Biochemist: The target is an HTH marR-type domain-containing protein.

Target sequence: MNYQLVNDYLTSIFNNVLVIEETSLRASRFKDVSIKEMHTIDVIGSTPNATPSDISRELMVTLGTVTTSLNNLERKGYIERRRSEVDRRVVHLSLTKNGRLLYRLHQQFHKRMVNQIIGDMSPEEKKVMQKGLQNLYRFLEEIK

Starting minibinder sequence: SKKELVEYLKEAVENASEDELKEKVIELAKKFPDAKWVIEAVKNGDLDKDDLKAAYIALAVAYVEGDSDLADKYFLAAFQNNLNIEEFVEYIKQ

Predicted structure:
């Protein structure tokens, strides 16, 4: 196994994924959404009754950073806030019509990307790749 | 031909009401395992009339061609590339 080749791939992937996703957003009708804001939308879309704390925990950012992103997304018309009727200190987040459409299309973009990566792999190749990705995932989870 | 199919579909969607387009899109999307999100989007009111027209044409062409990957390709072109219906029809004809 060529350590340098694996390291070069990982370095390139880590440096380029966010740039490529942001470039794709800029070329779309959602060009007013930053990649950070897109990640906030992803958490809201995938988390029933999402709270700012859910976003802070999932994205590993401060609540202050989350609040800034939520204010911008609300102003741009992608999310809504509502206070819990049970506890008025709790804020629940949901996507608007535009937020849901963006979320759904982003999910489809990722699905196509995964299919491009694994679509031609044999079952054995998929198992090896999955093990490699699981090892990376576990390493990253351990050092969070 | 695909060009003739697309022109027929363009005429059909221009004559349809928004409610008719919703029904047609849902019925076609049921034929594609990976188009469940389209059904949810229609039911939630997430697609405007122009989006419904594009979705119907995309699904109908993919169904006639027997290629479910075309539906996703056409959705991305219509929705992410900000194509109006005229631009989208020309894109599919190629």
């Amino acid at each position: 196994m060529n350590y340098q080749l694996v390291n070069d791939y990982l370095t390139s992937i880590f440096n380029n994924v966010l740039v490529i996703e942001e470039t794709s957003l800029r070329a779309s009708r959602f060009k007013d959404v930053s990649i950070k804001e897109m990640h906030t939308i992803d958490v809201i879309g995938s988390t029933p009754n999402a709270t700012p704390s859910d976003i802070s925990r999932e994205l590993m950012v401060t609540l202050g950073t989350v609040t800034t992103s939520l204010n911008n997304l609300e102003r741009k018309g992608y999310i809504e806030r509502r206070r819990s009727e049970v506890d008025r200190r709790v804020v629940h987040l949901s996507l608007t019509k535009n937020g849901r459409l963006l979320y759904r299309l982003h999910q489809q973009f990722h699905k196509r990307m995964v299919n491009q990566i694994i679509g031609d792999m044999s079952p054995e190749e998929k198992k090896v790749m999955q093990k490699g990705l699981q090892n990376l995932y576990r390493f990253l989870e351990e050092i969070k | 031909s695909k060009k003739e199919l697309v022109e027929y579909l363009k005429e059909a969607v221009e004559n349809a009401s928004e409610d008719e387009l919703k029904e047609k899109v849902i019925e076609l999307a049921k034929k594609f395992p990976d188009a469940k999100w389209v059904i949810e989007a229609v039911k939630n009111g997430d697609l405007d009339k122009d989006d419904l027209k594009a979705a119907y044409i995309a699904l109908a062409v993919a169904y006639v061609e027997g290629d479910s990957d075309l539906a996703d390709k056409y959705f991305l072109a219509a929705f992410q590339n900000n194509l109006n219906i005229e631009e989208f029809v020309e894109y599919i004809k190629q």

Structural biologist: All structures and binding outcomes here are computed, and none has been tested by experiment.

Biochemist: The first round changes binder Asp46 to Phe. How does it compare with the start?

Structural biologist: Predicted binding is reduced. In its loop, Asp46 rests against target Arg100 and forms salt bridges with that residue and target Arg104. The Phe variant cannot be placed reliably, but losing this charge pairing is a likely cause. The start remains our reference, the design to beat.

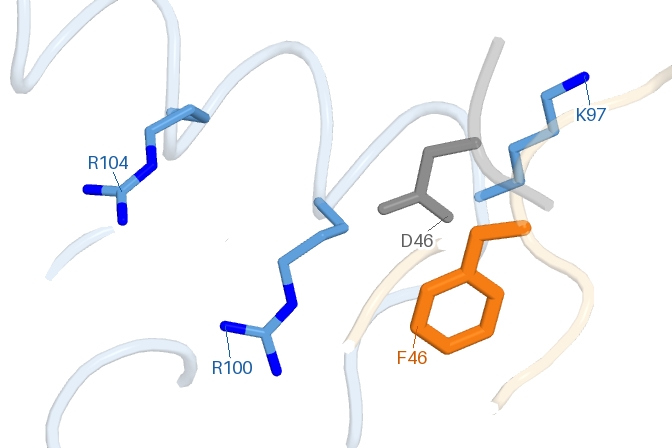
Binder Asp46 to Phe near target Lys97, Arg100 and Arg104, with the old side chain gray, the new one orange and target residues blue. Each close-up shows one of several predicted models, with close polar atoms joined by dashes; a bond that most other predictions lack is treated as absent in the text.

Biochemist: What about Asn44 to Glu, in the binder's third helix?

Structural biologist: That is expected to help. Asn44 only grazes target Arg100 and Arg104, whereas Glu forms salt bridges with both. Its extra length and negative charge appear to suit this basic patch. Glu44 joins the reference.

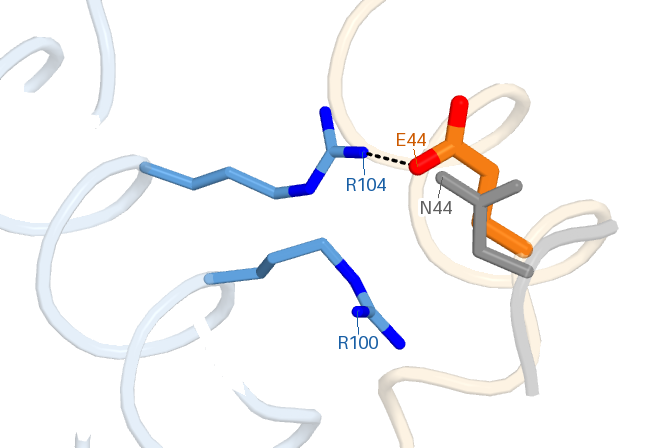
Binder Asn44 to Glu, with target Arg100 and Arg104.

Biochemist: And Lys73 to Glu, in the binder's fifth helix?

Structural biologist: It is inferior by the score. Lys73 hardly reaches target Arg112, while Glu settles against it without forming a salt bridge. An acid beside an arginine looks favorable, so the contacts leave this result unexplained. Lys73 stays.

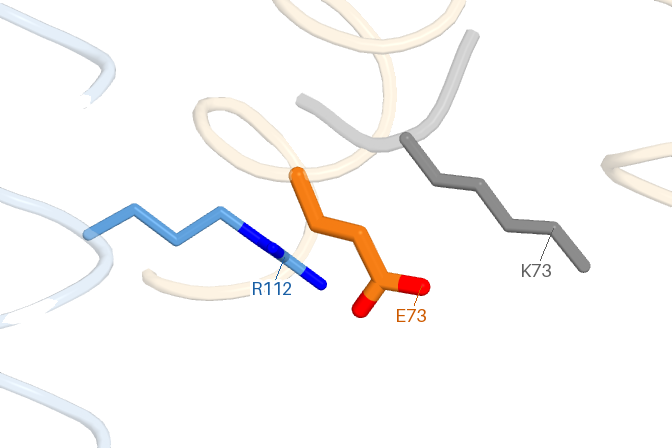
Binder Lys73 to Glu, beside target Arg112.

Biochemist: How does Trp37 to Phe fare, in the binder's third helix?

Structural biologist: Predicted binding is greatly reduced, and Trp stays. Its indole lies against target Arg104, Leu105 and Gln108. With Phe, the modeled arrangement is too uncertain to assign contacts. I infer that a smaller ring cannot cover this stretch of target helix as well, even though it is still aromatic.

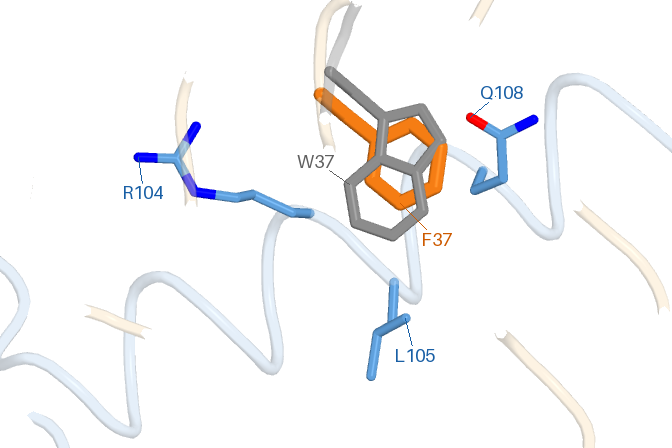
Binder Trp37 to Phe, with target Arg104, Leu105 and Gln108.

Biochemist: At the same position, what does Trp37 to Glu do?

Structural biologist: It is expected to hurt badly. Glu could in principle pair with target Arg104, but it lacks the broad face that Trp also presents to target Leu105 and Gln108. No dependable pose emerges, so lost packing is only a plausible explanation. The reference keeps Trp37.

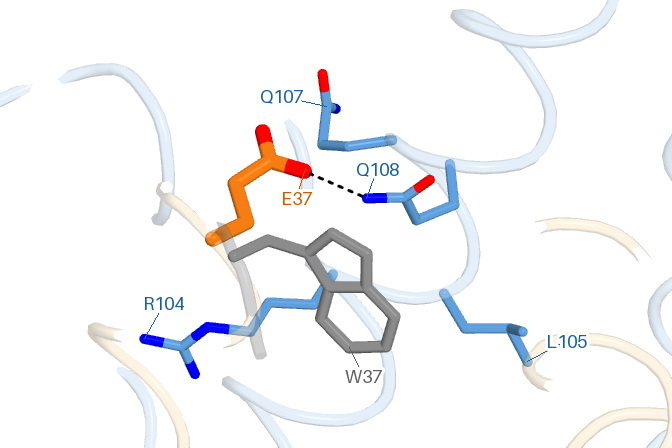
Binder Trp37 to Glu, with target Arg104, Leu105, Gln107 and Gln108.

Biochemist: The next substitution is Asp34 to Asn, in a binder loop.

Structural biologist: This variant is superior by the score and becomes the reference. The salt bridge from Asp34 to target Lys111 gives way to a marginal contact from the neutral amide. A backbone hydrogen bond between binder Gln80 and target Ser28 also disappears. These losses do not account for the improvement.

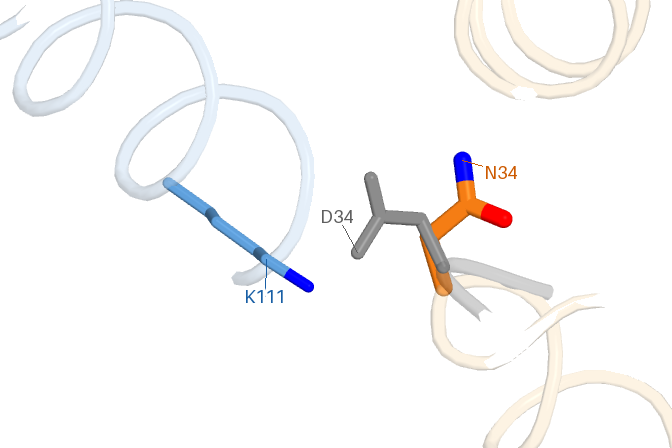
Binder Asp34 to Asn, beside target Lys111.

Biochemist: What happens with binder Lys73 to Tyr?

Structural biologist: It is expected to reduce affinity sharply, so Lys remains. Both side chains merely brush target Arg112, which offers no explanation. Since Glu also does worse here, Lys may matter within the binder itself, perhaps by supporting its helix, but that is conjecture.

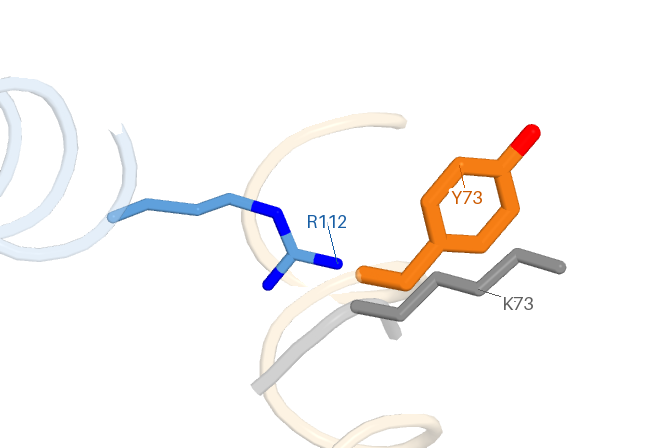
Binder Lys73 to Tyr, beside target Arg112.

Biochemist: Further along that binder helix, how about Ala78 to Tyr?

Structural biologist: Predicted binding is greatly improved. Ala has no consistent contact with the target, while the longer Tyr hydrogen-bonds to Arg29 in a target loop. Elsewhere, binder Asp69 gains a salt bridge with target Arg112, and binder Leu76 gains packing against target Leu105 and Gln108. The new bond may help seat the whole helix. Tyr78 is carried forward.

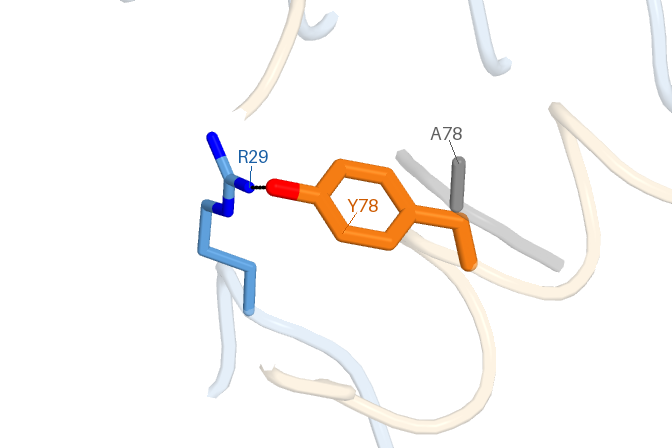
Binder Ala78 to Tyr, beside target Arg29.

Biochemist: On this reference, what is the effect of binder Trp37 to Glu?

Structural biologist: It is far inferior by the score, and Trp37 stays. Glu forms a salt bridge with target Arg104 in place of the indole's broad packing. Binder Asp72 and Leu76 also lose their hold on target Arg112, although binder Gln80 regains its backbone bond to target Ser28. Charge pairing seems a poor replacement for a large ring here.

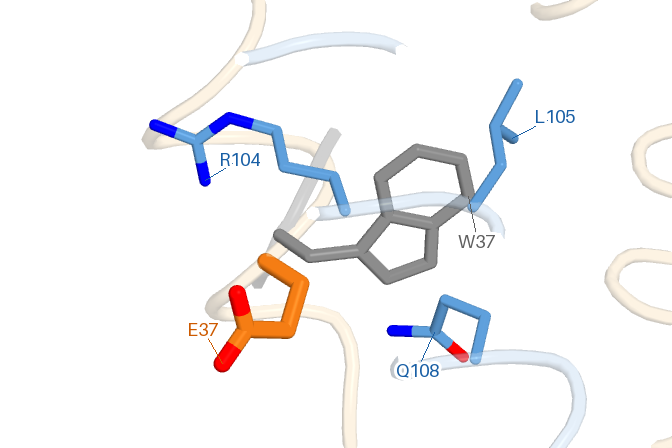
Binder Trp37 to Glu, with target Arg104, Leu105 and Gln108.

Biochemist: What about Phe79 to Pro, in the binder's fifth helix?

Structural biologist: A large loss of affinity is expected. Phe79 nestles against target Arg29, Leu101 and Leu105, and its backbone hydrogen-bonds to that of Arg29. Pro retains only a faint contact with Arg29. Binder Leu47 gains packing against target Leu101, but binder Asp69 loses its salt bridge and Leu76 loses part of its packing. Proline lacks both the aromatic ring and a backbone NH, so it probably removes a hydrophobic anchor and disturbs the helix. Phe79 is retained.

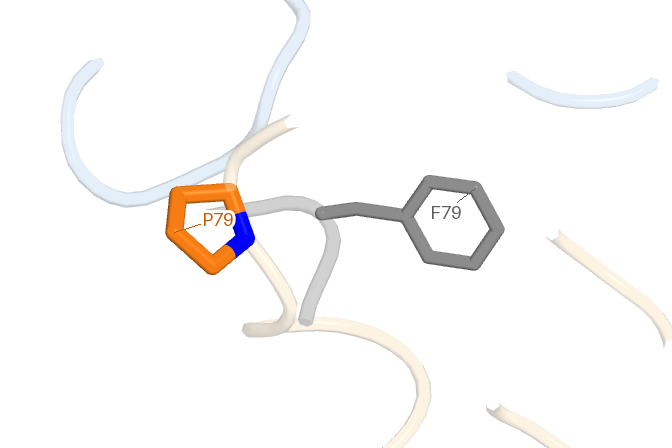
Binder Phe79 to Pro, with the old binder overlaid on the new pose.

Biochemist: And Leu47 to Gly, in a binder loop?

Structural biologist: That is expected to hurt considerably, so Leu stays. Leu47 only skims target Lys97 and Leu101, and Gly makes no lasting contact. Nearby, binder Asp46 lets go of target Arg100 and binder Ala41 of target Arg104, while binder Glu44 gains packing against Arg100. Glycine's flexibility may unsettle the loop that positions Asp46.

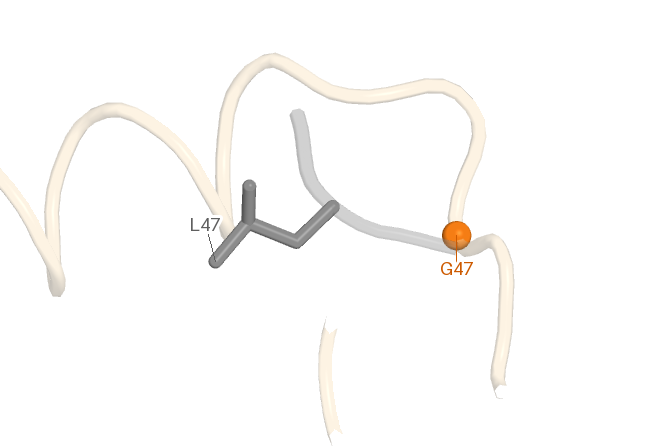
Binder Leu47 to Gly, with the old binder superimposed on the new pose.

Biochemist: How does binder Trp37 to Gln compare?

Structural biologist: Predicted binding falls steeply. Gln makes only glancing contact with target Arg104, Gln107 and Gln108, and the packing against target Leu105 is gone. Together with Phe and Glu, this suggests that the site favors the indole's size and shape. Trp37 remains.

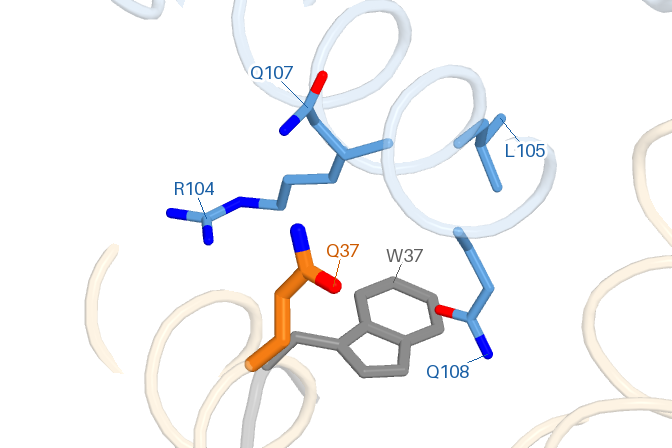
Binder Trp37 to Gln, with target Arg104, Leu105, Gln107 and Gln108.

Biochemist: The next round takes Asp72 to Thr, in the binder's fifth helix.

Structural biologist: Predicted binding is essentially unchanged, and the reference keeps Asp. Its salt bridge to target Arg112 is replaced by light contact with target Gln108 and Arg112. That bridge seems dispensable, perhaps because binder Asp69 pairs with the same arginine.

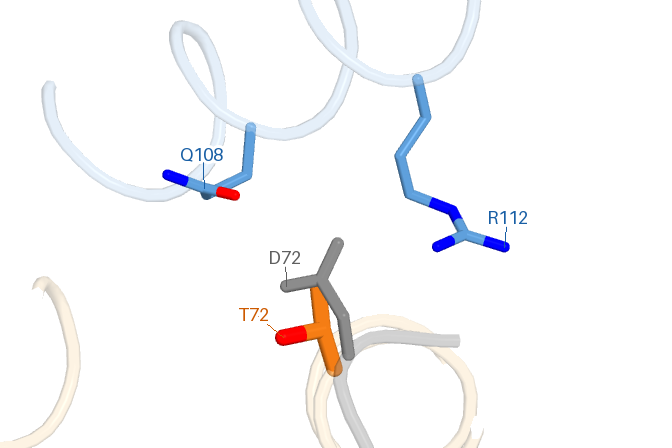
Binder Asp72 to Thr, with target Gln108 and Arg112.

Biochemist: What does Asp51 to Leu do, in the binder's fourth helix?

Structural biologist: It is expected to reduce affinity substantially. Asp51 forms a salt bridge with target Arg29, whereas Leu just grazes target Leu101. Binder Leu76 also slips off target Leu105. Depriving the arginine of a polar partner is the likely cost, and Asp51 stays.

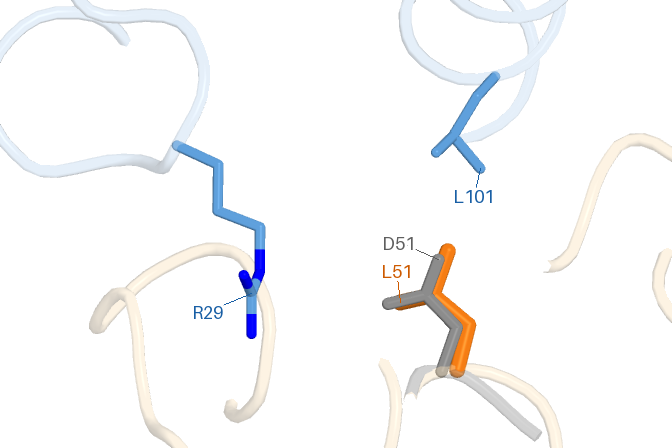
Binder Asp51 to Leu, with target Arg29 and Leu101.

Biochemist: And Asp51 to Asn, at that same position?

Structural biologist: The two designs are about level by the score. Asn replaces the salt bridge with a hydrogen bond to target Arg29. Binder Asn82 and the backbone of binder Leu83 also gain hydrogen bonds to that arginine, while binder Tyr78 switches from bonding to packing against it. A polar network can apparently stand in for the charge. The reference still carries Asp51.

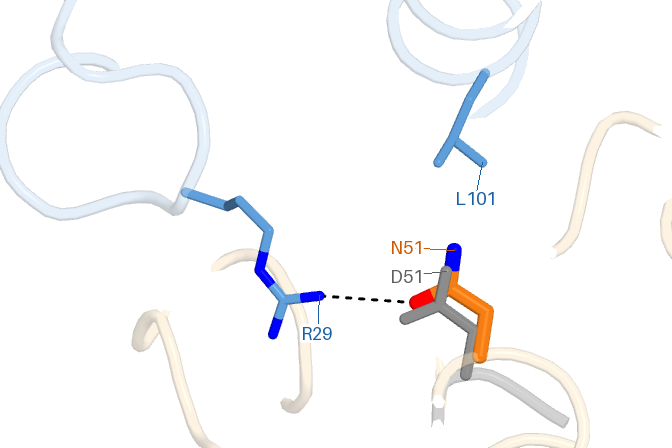
Binder Asp51 to Asn, with target Arg29 and Leu101.

Biochemist: How about Ala41 to Tyr, in the binder's third helix?

Structural biologist: Predicted binding is much reduced. The methyl group of Ala41 tucks against target Arg104. Tyr instead lies against target Leu101 and hydrogen-bonds to its backbone. Despite those new contacts, its bulk probably forces a less favorable fit between the helices. Ala41 is kept.

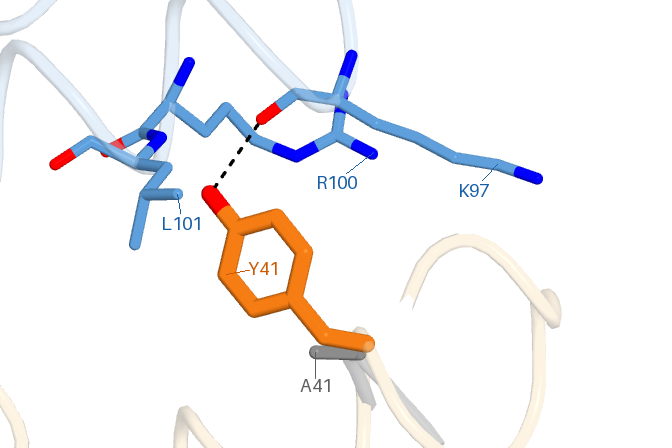
Binder Ala41 to Tyr near target Lys97, Arg100 and Leu101, with the old binder overlaid on the new pose.

Biochemist: What follows from binder Tyr78 to Trp?

Structural biologist: It is expected to hurt. The hydrogen bond to target Arg29 disappears, and Trp scarcely meets that residue. Packing is also lost between binder Ala41 and target Arg104, and between binder Leu76 and target Leu105. Both Ala and Trp lack tyrosine's hydroxyl, which may be what suits this site. Tyr78 stays.

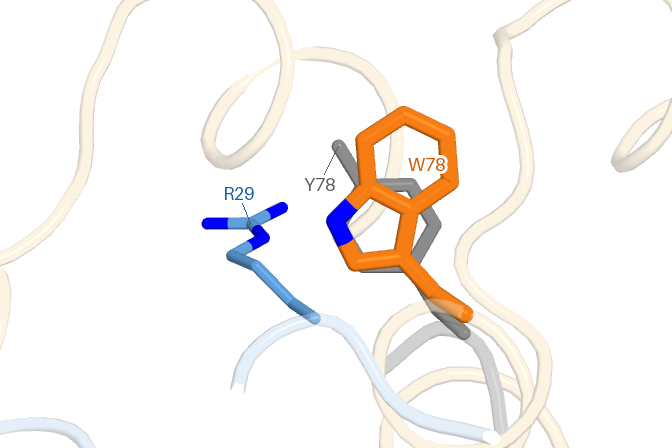
Binder Tyr78 to Trp, beside target Arg29.

Biochemist: And Leu76 to Tyr, in the binder's fifth helix?

Structural biologist: The variant is inferior by the score, so Leu remains. Tyr preserves the packing against target Leu105, Gln108 and Arg112 and extends it to target Phe109. However, binder Asp69 loses its salt bridge to Arg112. The larger ring may disturb that pairing enough to outweigh the added surface.

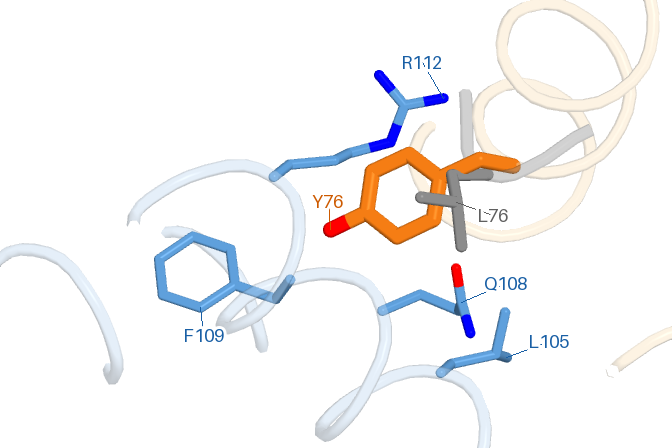
Binder Leu76 to Tyr, with target Leu105, Gln108, Phe109 and Arg112.

Biochemist: What about binder Ala41 to Thr?

Structural biologist: Little change in affinity is expected. Where Ala sits against target Arg104, Thr makes only light contact with that residue and target Leu101, and binder Trp37 loses its packing against Arg104. The position seems to tolerate a modest increase in size, though not a ring as large as tyrosine's. Ala41 stays.

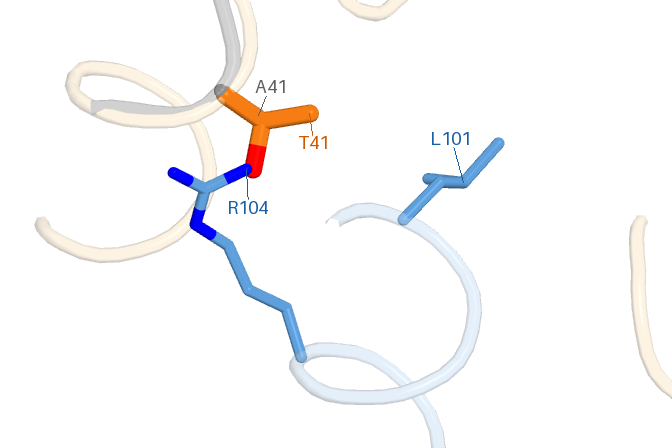
Binder Ala41 to Thr, with target Leu101 and Arg104.

Biochemist: Which design comes out best overall?

Structural biologist: The one combining Asp34 to Asn, Asn44 to Glu and Ala78 to Tyr. It is far superior to the start by the score, and its interface is predicted with confidence.

Final sequence: SKKELVEYLKEAVENASEDELKEKVIELAKKFPNAKWVIEAVKEGDLDKDDLKAAYIALAVAYVEGDSDLADKYFLAYFQNNLNIEEFVEYIKQ

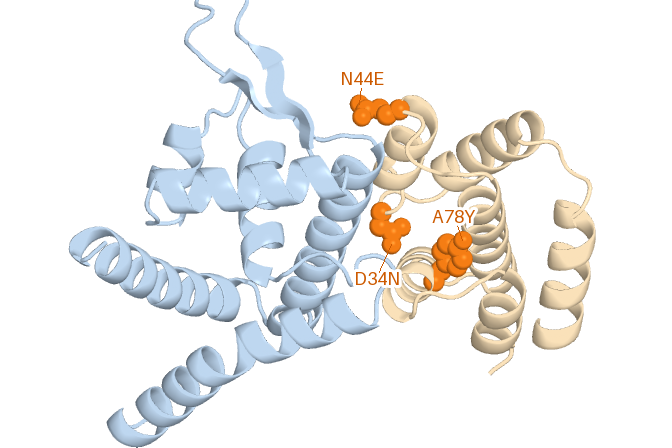
The final complex, with the target pale blue, the binder pale orange and the substituted binder side chains Asn34, Glu44 and Tyr78 as orange spheres.

Biochemist: So what does this target want from a binder?

Structural biologist: The predictions favor hydrophobic packing around target Leu101 and Leu105, bordered by polar partners for the arginines. Binder Trp37, Leu76 and Phe79 supply that packing with a broad indole, a medium aliphatic chain and a phenyl ring. Acids at binder positions 44 and 46 pair with target Arg100 and Arg104. Target Arg29 is best served by Tyr at binder position 78 and Asp or Asn at 51. Binder Asp69 and Asp72 meet target Arg112, although Thr does about as well at 72.

Elsewhere on the binder, they favor a small residue at 41, along with Asn34, Leu47 and Lys73, which have little direct contact. They argue against replacing Trp37, putting hydrophobic residues at 46 or 51, enlarging 76 or 78, or introducing Gly at 47 or Pro at 79. An added contact is not always expected to enhance affinity, so each is best weighed against what the rest of the interface loses.